Mutating an antibody Fv against a Ruminococcus thioredoxin family protein

The target, a thioredoxin family protein from Ruminococcus (possibly one domain of it): MLLLPVIEIRGNSKEIFNNKDLYIVDFYASWCNPCKILLPTIEEVGRKENITIYKCNIDDNTELTKNFHIMSVPTLVFVKDGQEMKRLSGVHSKDEILTEYYSLRDSEL

The starting antibody Fv: VH: EVQLQQSGTVLARPGASVKMSCKASGYTFTNYAMHWVKQRPGQGLEWIGTISPRSGVTSYNQKFKGKAKLTAVTSASTAYMEVSSLTNEDSAVYYCTRGGYYGDGLEDYWGQGTSVTVSS VL: DVLMTQTPLSLPVSLGDQASISCRSSQSLSYENVNDGLEWYLQKPGQSPKLLIYKISNRYSGVPDRFSGSGSGTDFTLKISRVEAEDLGVYYCFQNLLTYTFGGGTKLEIK

In silico complex, binder last:
Amino acid sequence: MLLLPVIEIRGNSKEIFNNKDLYIVDFYASWCNPCKILLPTIEEVGRKENITIYKCNIDDNTELTKNFHIMSVPTLVFVKDGQEMKRLSGVHSKDEILTEYYSLRDSEL
Amino acid sequence: EVQLQQSGTVLARPGASVKMSCKASGYTFTNYAMHWVKQRPGQGLEWIGTISPRSGVTSYNQKFKGKAKLTAVTSASTAYMEVSSLTNEDSAVYYCTRGGYYGDGLEDYWGQGTSVTVSS
Amino acid sequence: DVLMTQTPLSLPVSLGDQASISCRSSQSLSYENVNDGLEWYLQKPGQSPKLLIYKISNRYSGVPDRFSGSGSGTDFTLKISRVEAEDLGVYYCFQNLLTYTFGGGTKLEIK
């Protein structure tokens, strides 16, 4: 399926928990310039690797942000079957993100 | 007019904690992040961290993780910073600022600074 | 963390001179989808810092046009075409792209 896999979350939507596959949540803020540097990498990971990435503005999704216990931005949270598997804080390269993603996808547990 | 009014001078002993305040007025407090900056006597400026008053989410300089704690009380339009386990290295002027251009901001507002002196 | 290195540390001048202050970052600050976040501040004695230049070269409101900023990548410069007494103080560069880092400061002072 060749869709736009980078999806903005609005209004504390919990629809992301209906997705049982492995996906990434990108927690960011408009005041966070490192988050803007990460954005091209997020778009490339999503588009070229067909990985679902949800973008979550922490100031527009305060309940969801609290539920994930987000303490800093940017933060990438890797989620499978509704459960957090790993998180990465700060700016990361495409290769670093993909290494974590495929490690988790290929894990038997 | 936008104002950031900081709490007064603190004299503290090593090992104690200090909590200082930055009261904002003249704008919608929850619409802007608040930054904290340290300046030791005769030294340059160091960014400590940033807090979003709306979400409570922070971003810290790694050097200050565990040393500084940023909070905000939106009903009082006040940001706070607590500095713990004080040593002589913590003697400084501390600024709150809604300043500089980061993201889409074009406004530059700084508090007057809070002086902290740690003495044995 | 991105290290911001300013030179010189002290810059003695006569009034009316041109002054030039250099700032070098340990990593490039040039990113294709982000406005460059290199800023310059002036701190006069007994005052909090004040913004002079944002996005490398844009003067903040009320800043005289004798101040100009330039640069890209890792190398940035602030120039003052004719130094006046009100320009004396400590100048800081600041990057807001890869966390937030100030340079060590450059003191502009009279010879």
């Amino acid at each position: 399926m060749l869709l736009l896999p980078v999806i903005e979350i609005r209004g504390n939507s919990k629809e992301i928990f209906n997705n049982k596959d492995l996906y990434i949540v990108d927690f960011y803020a408009s005041w966070c310039n490192p988050c803007k540097i990460l954005l091209p990498t997020i778009e490339e990971v999503g588009r070229k690797e067909n990985i679902t990435i949800y973008k979550c503005n922490i100031d527009d999704n305060t309940e969801l942000t609290k539920n994930f216990h987000i303490m800093s931005v940017p933060t990438l949270v890797f989620v499978k079957d509704g459960q957090e598997m790993k998180r990465l804080s700060g700016v990361h390269s495409k290769d670093e993100i993909l290494t974590e993603y495929y490690s988790l996808r290929d894990s038997e547990l | 007019e936008v104002q950031l009014q900081q709490s007064g001078t603190v004299l503290a002993r090593p090992g104690a904690s200090v909590k200082m305040s930055c009261k904002a007025s003249g704008y919608t407090f929850t619409n802007y992040a608040m930054h904290w900056v340290k300046q030791r006597p005769g030294q340059g400026l160091e960014w400590i961290g940033t807090i979003s008053p709306r979400s409570g989410v922070t971003s810290y300089n790694q050097k200050f993780k565990g040393k500084a704690k940023l909070t905000a009380v939106t009903s009082a339009s006040t940001a706070y910073m607590e500095v713990s386990s004080l040593t002589n290295e913590d003697s400084a002027v501390y600024y709150c600022t809604r300043g500089g251009y980061y993201g889409d901001g074009l406004e530059d507002y700084w508090g007057q600074g809070t002086s902290v002196t740690v003495s044995s | 963390d991105v290290l911001m290195t300013q030179t010189p540390l002290s810059l003695p001048v006569s009034l009316g001179d041109q002054a030039s202050i250099s700032c070098r970052s340990s990593q490039s600050l040039s990113y294709e989808n982000v406005n460059d976040g290199l800023e310059w501040y002036l701190q006069k004695p007994g005052q909090s810092p004040k913004l002079l230049i944002y996005k490398i070269s844009n003067r903040y409101s009320g800043v005289p046009d004798r101040f100009s900023g330039s640069g890209s990548g890792t190398d940035f410069t602030l120039k003052i075409s004719r130094v006046e007494a009100e320009d004396l103080g400590v100048y800081y560069c600041f990057q807001n792209l890869l966390t937030y880092t100030f340079g060590g400061g450059t003191k502009l002072e009279i010879k």

The site includes the target's loop residues S30, W31, I58 to D60, I70 to V73 and G90 to S93, along with helical N33, P34, K36, I37, T62 and T65. Binder residues carry H: or L: for the heavy or light chain, target residues have no prefix, and numbering is sequential along each chain. All structures and binding outcomes here are computed predictions, not experimental measurements.

At the start, H:A33, H:T50, H:S52, H:S59 and H:Y102 surround W31. CDR-H2 also meets D59 and M71, while the light chain lies against N33, K36 and I37.

Round 1 makes H:V57F in CDR-H2, where valine touches I58, S72 and V73, and H:G105N in CDR-H3, where glycine has no steady contact. Predicted affinity rises sharply, and both mutations are carried forward. The pose shifts: H:F57 lies against W31, I58, T65, I70, M71 and S72, and H:N105 hydrogen-bonds to N33. The ring probably fills this largely nonpolar patch better than valine, though either mutation may contribute.

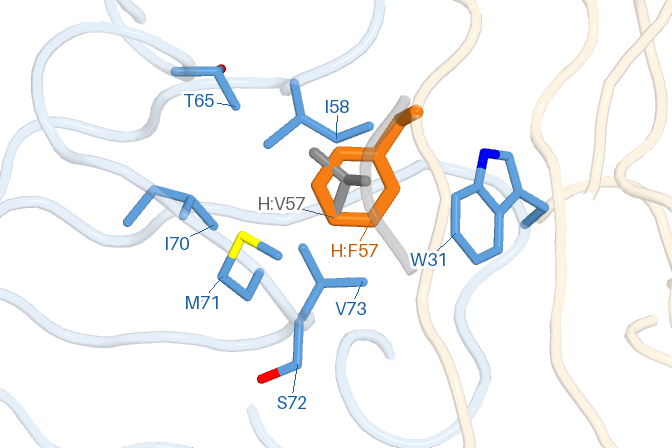
H:V57F among W31, I58, T65 and I70 to V73, with the old side chain gray, the new one orange and target residues blue. Here and below, any dashes link polar atoms that lie close in one sampled model; the text goes by what most predictions agree on, which may be fewer bonds.

Round 2 tries H:S55A in CDR-H2 and H:Y102F in CDR-H3. The serine hydrogen-bonds to D59, and the tyrosine rests on S30. The pair is predicted to be very harmful. Both new residues only graze the target, and H:N105 loses its bond to N33. Each mutation removes a hydroxyl, and the one bonded to D59 is the likelier loss.

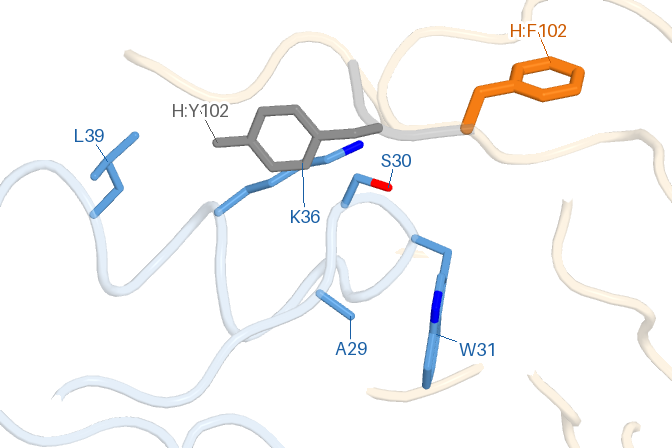
H:Y102F near S30, W31 and K36.

Round 3 combines H:R54N in CDR-H2 with L:D36I in CDR-L1. The arginine lies on D59 and forms a salt bridge with D60, while the aspartate bridges to K36 and touches I37. Predicted affinity falls. H:N54 hardly reaches D59, and L:I36 keeps only I37. New contacts elsewhere apparently cannot make up for two lost charge pairs.

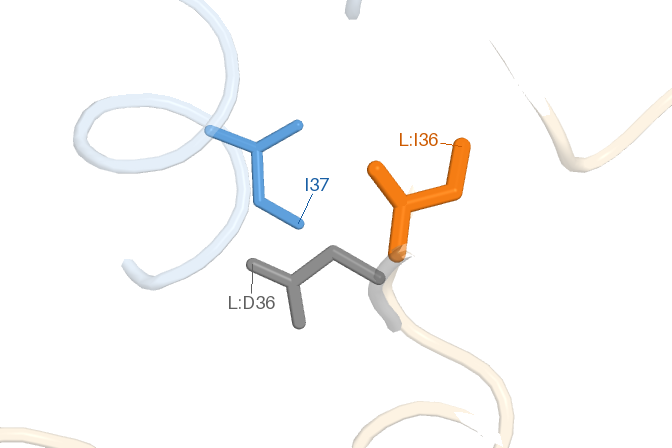
L:D36I beside I37, with the old binder laid onto the new pose.

In round 4, H:F57L replaces the ring in the I58 and I70 patch, and L:Y100D replaces a CDR-L3 tyrosine that brushes P34. Predicted affinity falls steeply. With no reliable pose, the reason is a guess: leucine may underfill the patch, or the new charge may be poorly accommodated.

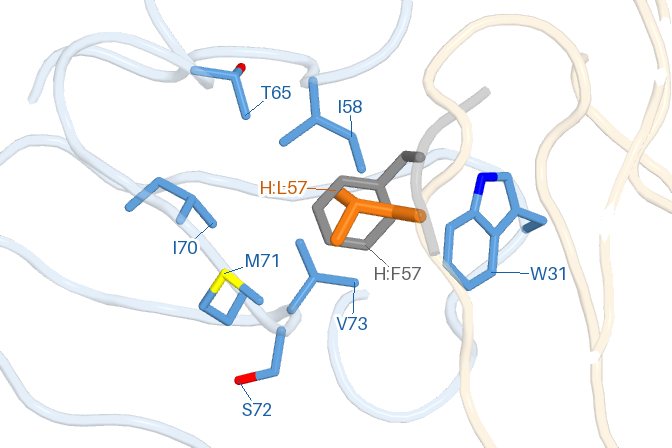
H:F57L among W31, I58, T65 and I70 to V73.

Round 5 returns to the residues that pair with D60 and K36, using H:R54Y and L:D36W. These are predicted to be harmful. H:Y54 rests on D59 and L:W36 on K36 and I37, but both salt bridges are gone. Aromatic bulk seems a poor substitute for complementary charge here.

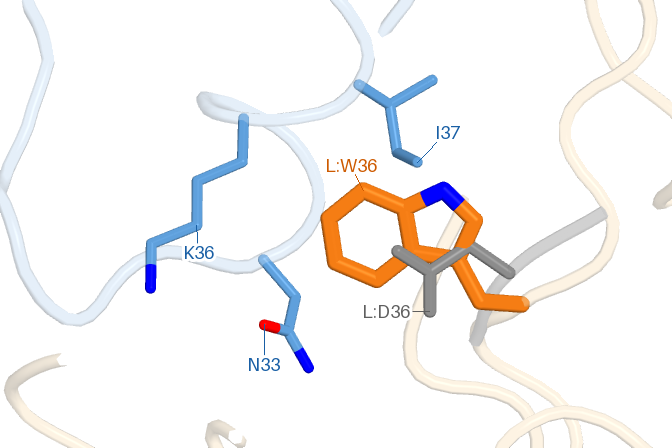
L:D36W near N33, K36 and I37.

Round 6 makes H:F57T and H:N105Y, changing the ring beside I70 and the asparagine bonded to N33. A large fall in predicted affinity follows, and the complex cannot be placed with confidence. Small, polar threonine probably covers little of the patch, and tyrosine may crowd N33.

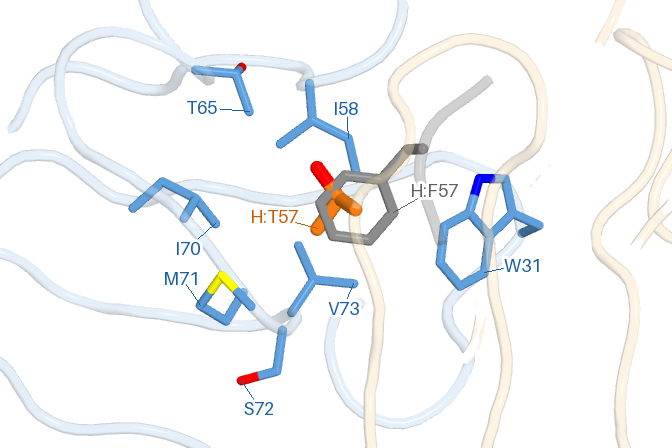
H:F57T with W31, I58, T65 and I70 to V73.

Round 7 adds a hydroxyl to the same ring with H:F57Y, alongside L:T99V at a CDR-L3 residue that skims P34. The combination is predicted to be very harmful, and the pose is uncertain. The patch may lack room or a partner for the hydroxyl, although the valine could also be responsible.

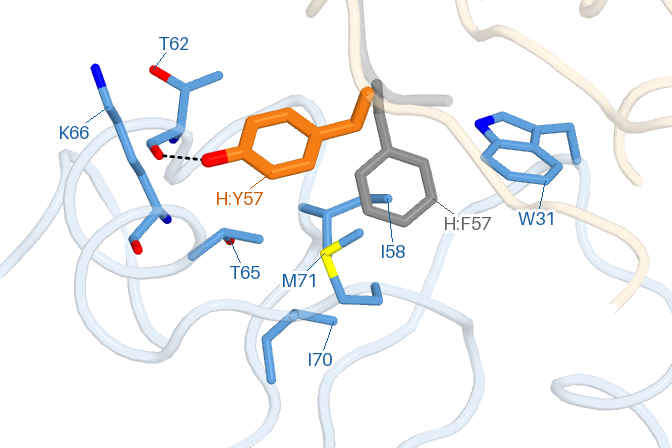
H:F57Y near W31, I58, T62, T65, K66, I70 and M71.

Round 8 pairs H:A33L, at a CDR-H1 alanine against W31, with L:D36A, at the partner of K36. Predicted affinity falls. Leucine still touches W31, but H:T50 no longer does, and H:Y101 gains contact with W31 and D59. L:A36 has no lasting contact. The cost may come from rearrangement around the tryptophan, the missing salt bridge, or both.

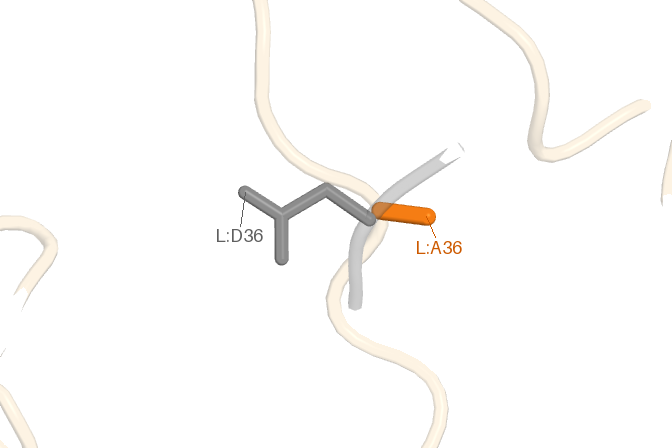
L:D36A, with the old binder laid onto the new pose.

Round 9 tests H:S52I and L:D36H. The CDR-H2 serine sits against W31 and hydrogen-bonds to D59, and the aspartate pairs with K36. Predicted affinity drops a long way, leaving no trustworthy pose. Isoleucine cannot make the serine's bond and may be too bulky beside W31, while histidine lacks the negative charge.

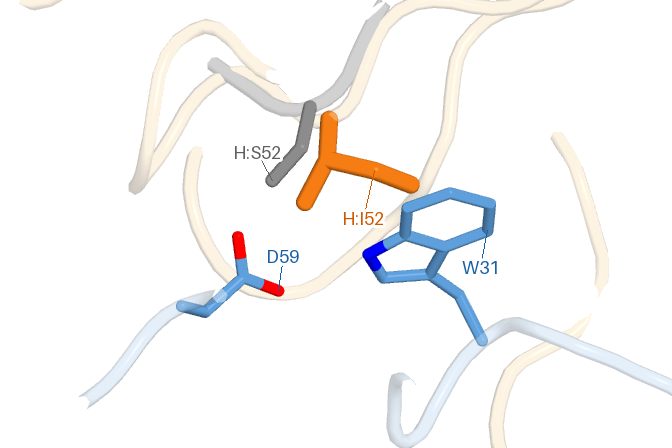
H:S52I by W31 and D59, with the variant laid onto the earlier pose.

Round 10 brings H:T58F, at a CDR-H2 residue just brushing M71, and L:L97M, at a CDR-L3 leucine against I37. The two are predicted to be harmful. The new residues touch the same partners, so the contacts do not explain the decline.

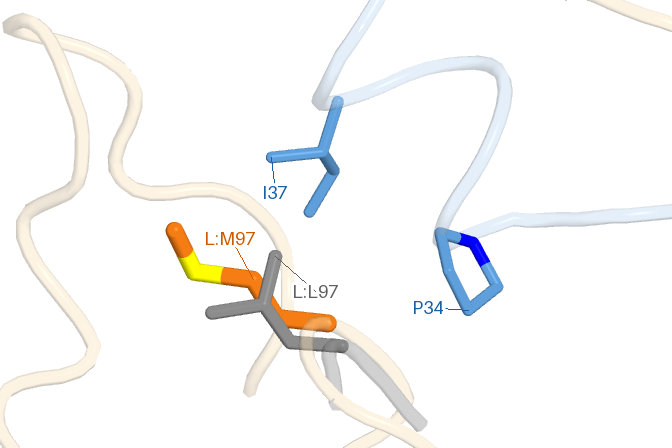
L:L97M next to P34 and I37.

Round 11 puts amides in place of the serine between W31 and D59 and the aspartate facing K36, through H:S52N and L:D36Q. Predicted affinity is much lower, and no dependable pose emerges. Asparagine can hydrogen-bond, so size or geometry may also matter at H:52. The loss of charge at L:36 clouds that inference.

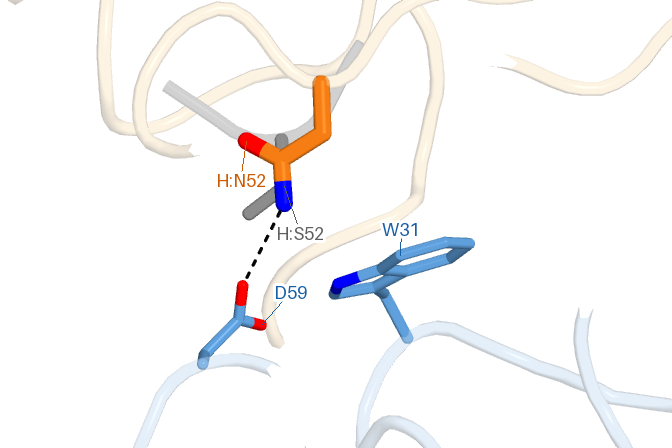
H:S52N beside W31 and D59.

Round 12 makes H:Y101R in CDR-H3, where tyrosine grazes S30, and L:E32T in CDR-L1, where glutamate sits near the like-charged E44. The pair is predicted to be harmless but brings no gain, and is not kept. H:R101 only brushes N33, L:T32 has no steady contact, and H:N105 loses its bond to N33. Both positions may be peripheral in this pose, or small effects may cancel.

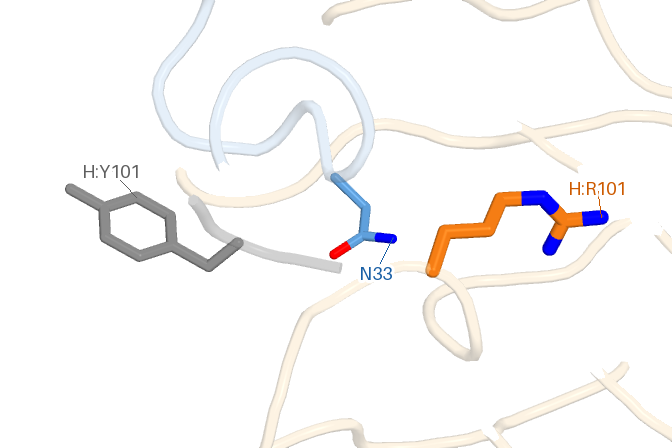
H:Y101R near N33, with the old binder laid onto the new pose.

Round 13 combines H:S52V and H:R54Q, changing the serine that meets W31 and D59 and the arginine that meets D59 and D60. Predicted affinity falls sharply, with no confident placement. Losing both a hydroxyl and a positive charge probably leaves the two aspartates poorly matched.

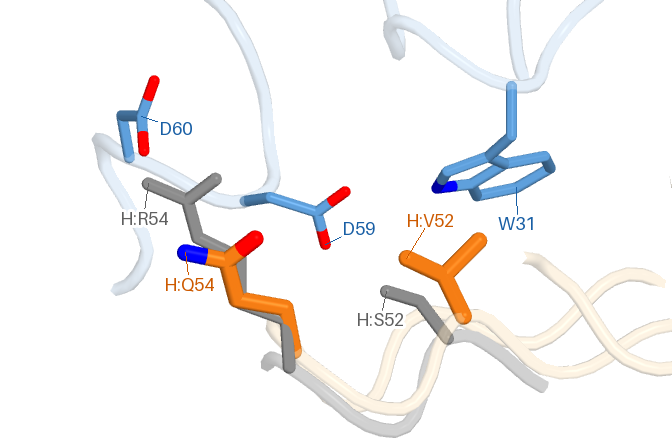
H:R54Q and H:S52V near W31, D59 and D60, with the variant laid onto the earlier pose.

Round 14 tries H:R54K at the partner of D60 and L:N96Q at a CDR-L3 asparagine hydrogen-bonded to N33. Predicted affinity rises, making this the best design so far. Lysine keeps the D59 contact and the D60 salt bridge. L:Q96 touches N33 without hydrogen bonds, and H:N105 loses its bond there too, but H:Y101 now rests on N33 and H:D104 bridges to K36. The preserved charge and these new contacts may explain the gain, which cannot be assigned to one mutation.

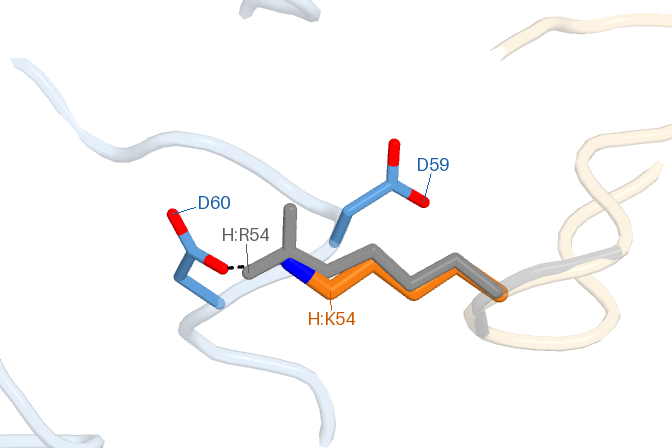
H:R54K with D59 and D60.

Round 15 makes L:Y31L and L:D36T in CDR-L1. The tyrosine skims H92, S93 and E96, and the aspartate now only brushes I37. The pair is predicted to be helpful, and both are kept. L:L31 settles against V91 and S93, L:T36 still grazes I37, and H:D104 loses its bridge to K36. Leucine probably fits beside the nonpolar V91 better. Unlike in earlier rounds, L:D36 has no salt bridge to lose, which may make it replaceable.

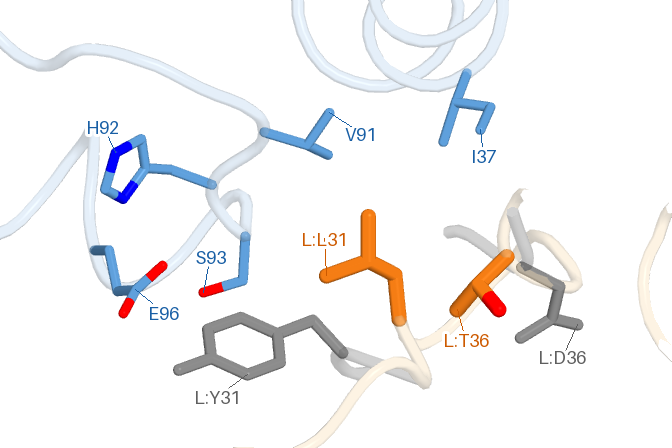
L:Y31L and L:D36T with I37, V91, H92, S93 and E96.

Round 16 tests H:T58W, at the threonine brushing M71, and H:Y101E, at the tyrosine now lying on N33 and K36. Predicted affinity falls heavily. Tryptophan adds no real contact, glutamate makes no steady one despite the chance of pairing with K36, and H:S59 loses a hydrogen bond to the M71 backbone. H:Y101 may matter more now than in round 12, or bulk at H:58 may disturb its neighbor.

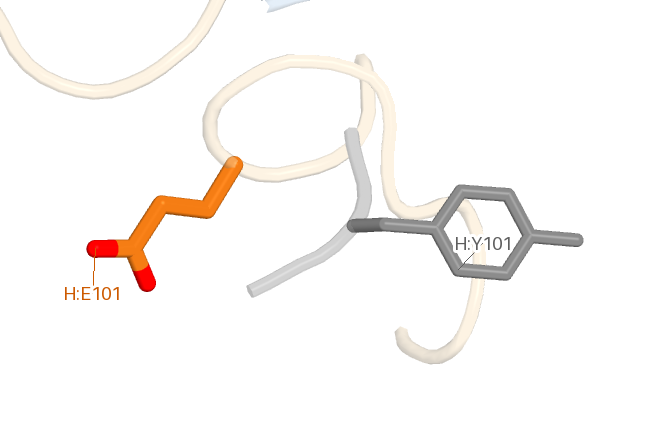
H:Y101E, with the old binder laid onto the new pose.

The best design overall comes from round 15 and carries H:R54K, H:V57F, H:G105N, L:Y31L, L:D36T and L:N96Q. Its predicted affinity is far above that of the start, and its interface is modelled with confidence.

Its sequence: VH: EVQLQQSGTVLARPGASVKMSCKASGYTFTNYAMHWVKQRPGQGLEWIGTISPKSGFTSYNQKFKGKAKLTAVTSASTAYMEVSSLTNEDSAVYYCTRGGYYGDNLEDYWGQGTSVTVSS VL: DVLMTQTPLSLPVSLGDQASISCRSSQSLSLENVNTGLEWYLQKPGQSPKLLIYKISNRYSGVPDRFSGSGSGTDFTLKISRVEAEDLGVYYCFQQLLTYTFGGGTKLEIK

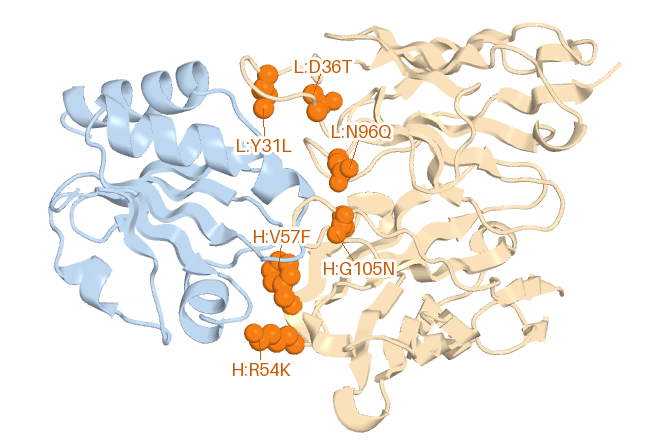
The final complex, with the target pale blue, the binder pale orange and side chains that differ from the start as orange spheres.

Since every round pairs two mutations, preferences at single positions are inferences. The predictions favor an interface centered on CDR-H2. Phenylalanine at H:57 covers the patch of W31, I58, I70 and M71, and small residues at H:33, H:50 and H:52 sit against W31. Serines at H:52 and H:55 hydrogen-bond to D59, and a positive side chain at H:54 pairs with D60. Around this core, the predictions favor tyrosine at H:101 against N33 and K36, leucine at L:31 against V91, and leucine at L:97 against I37 and V91.

They disfavor leucine, threonine or tyrosine at H:57, anything larger than serine at H:52, neutral residues at H:54 and aromatic bulk at H:58. They also argue against removing a charge that holds a salt bridge, so contacts are worth checking again whenever the best design changes.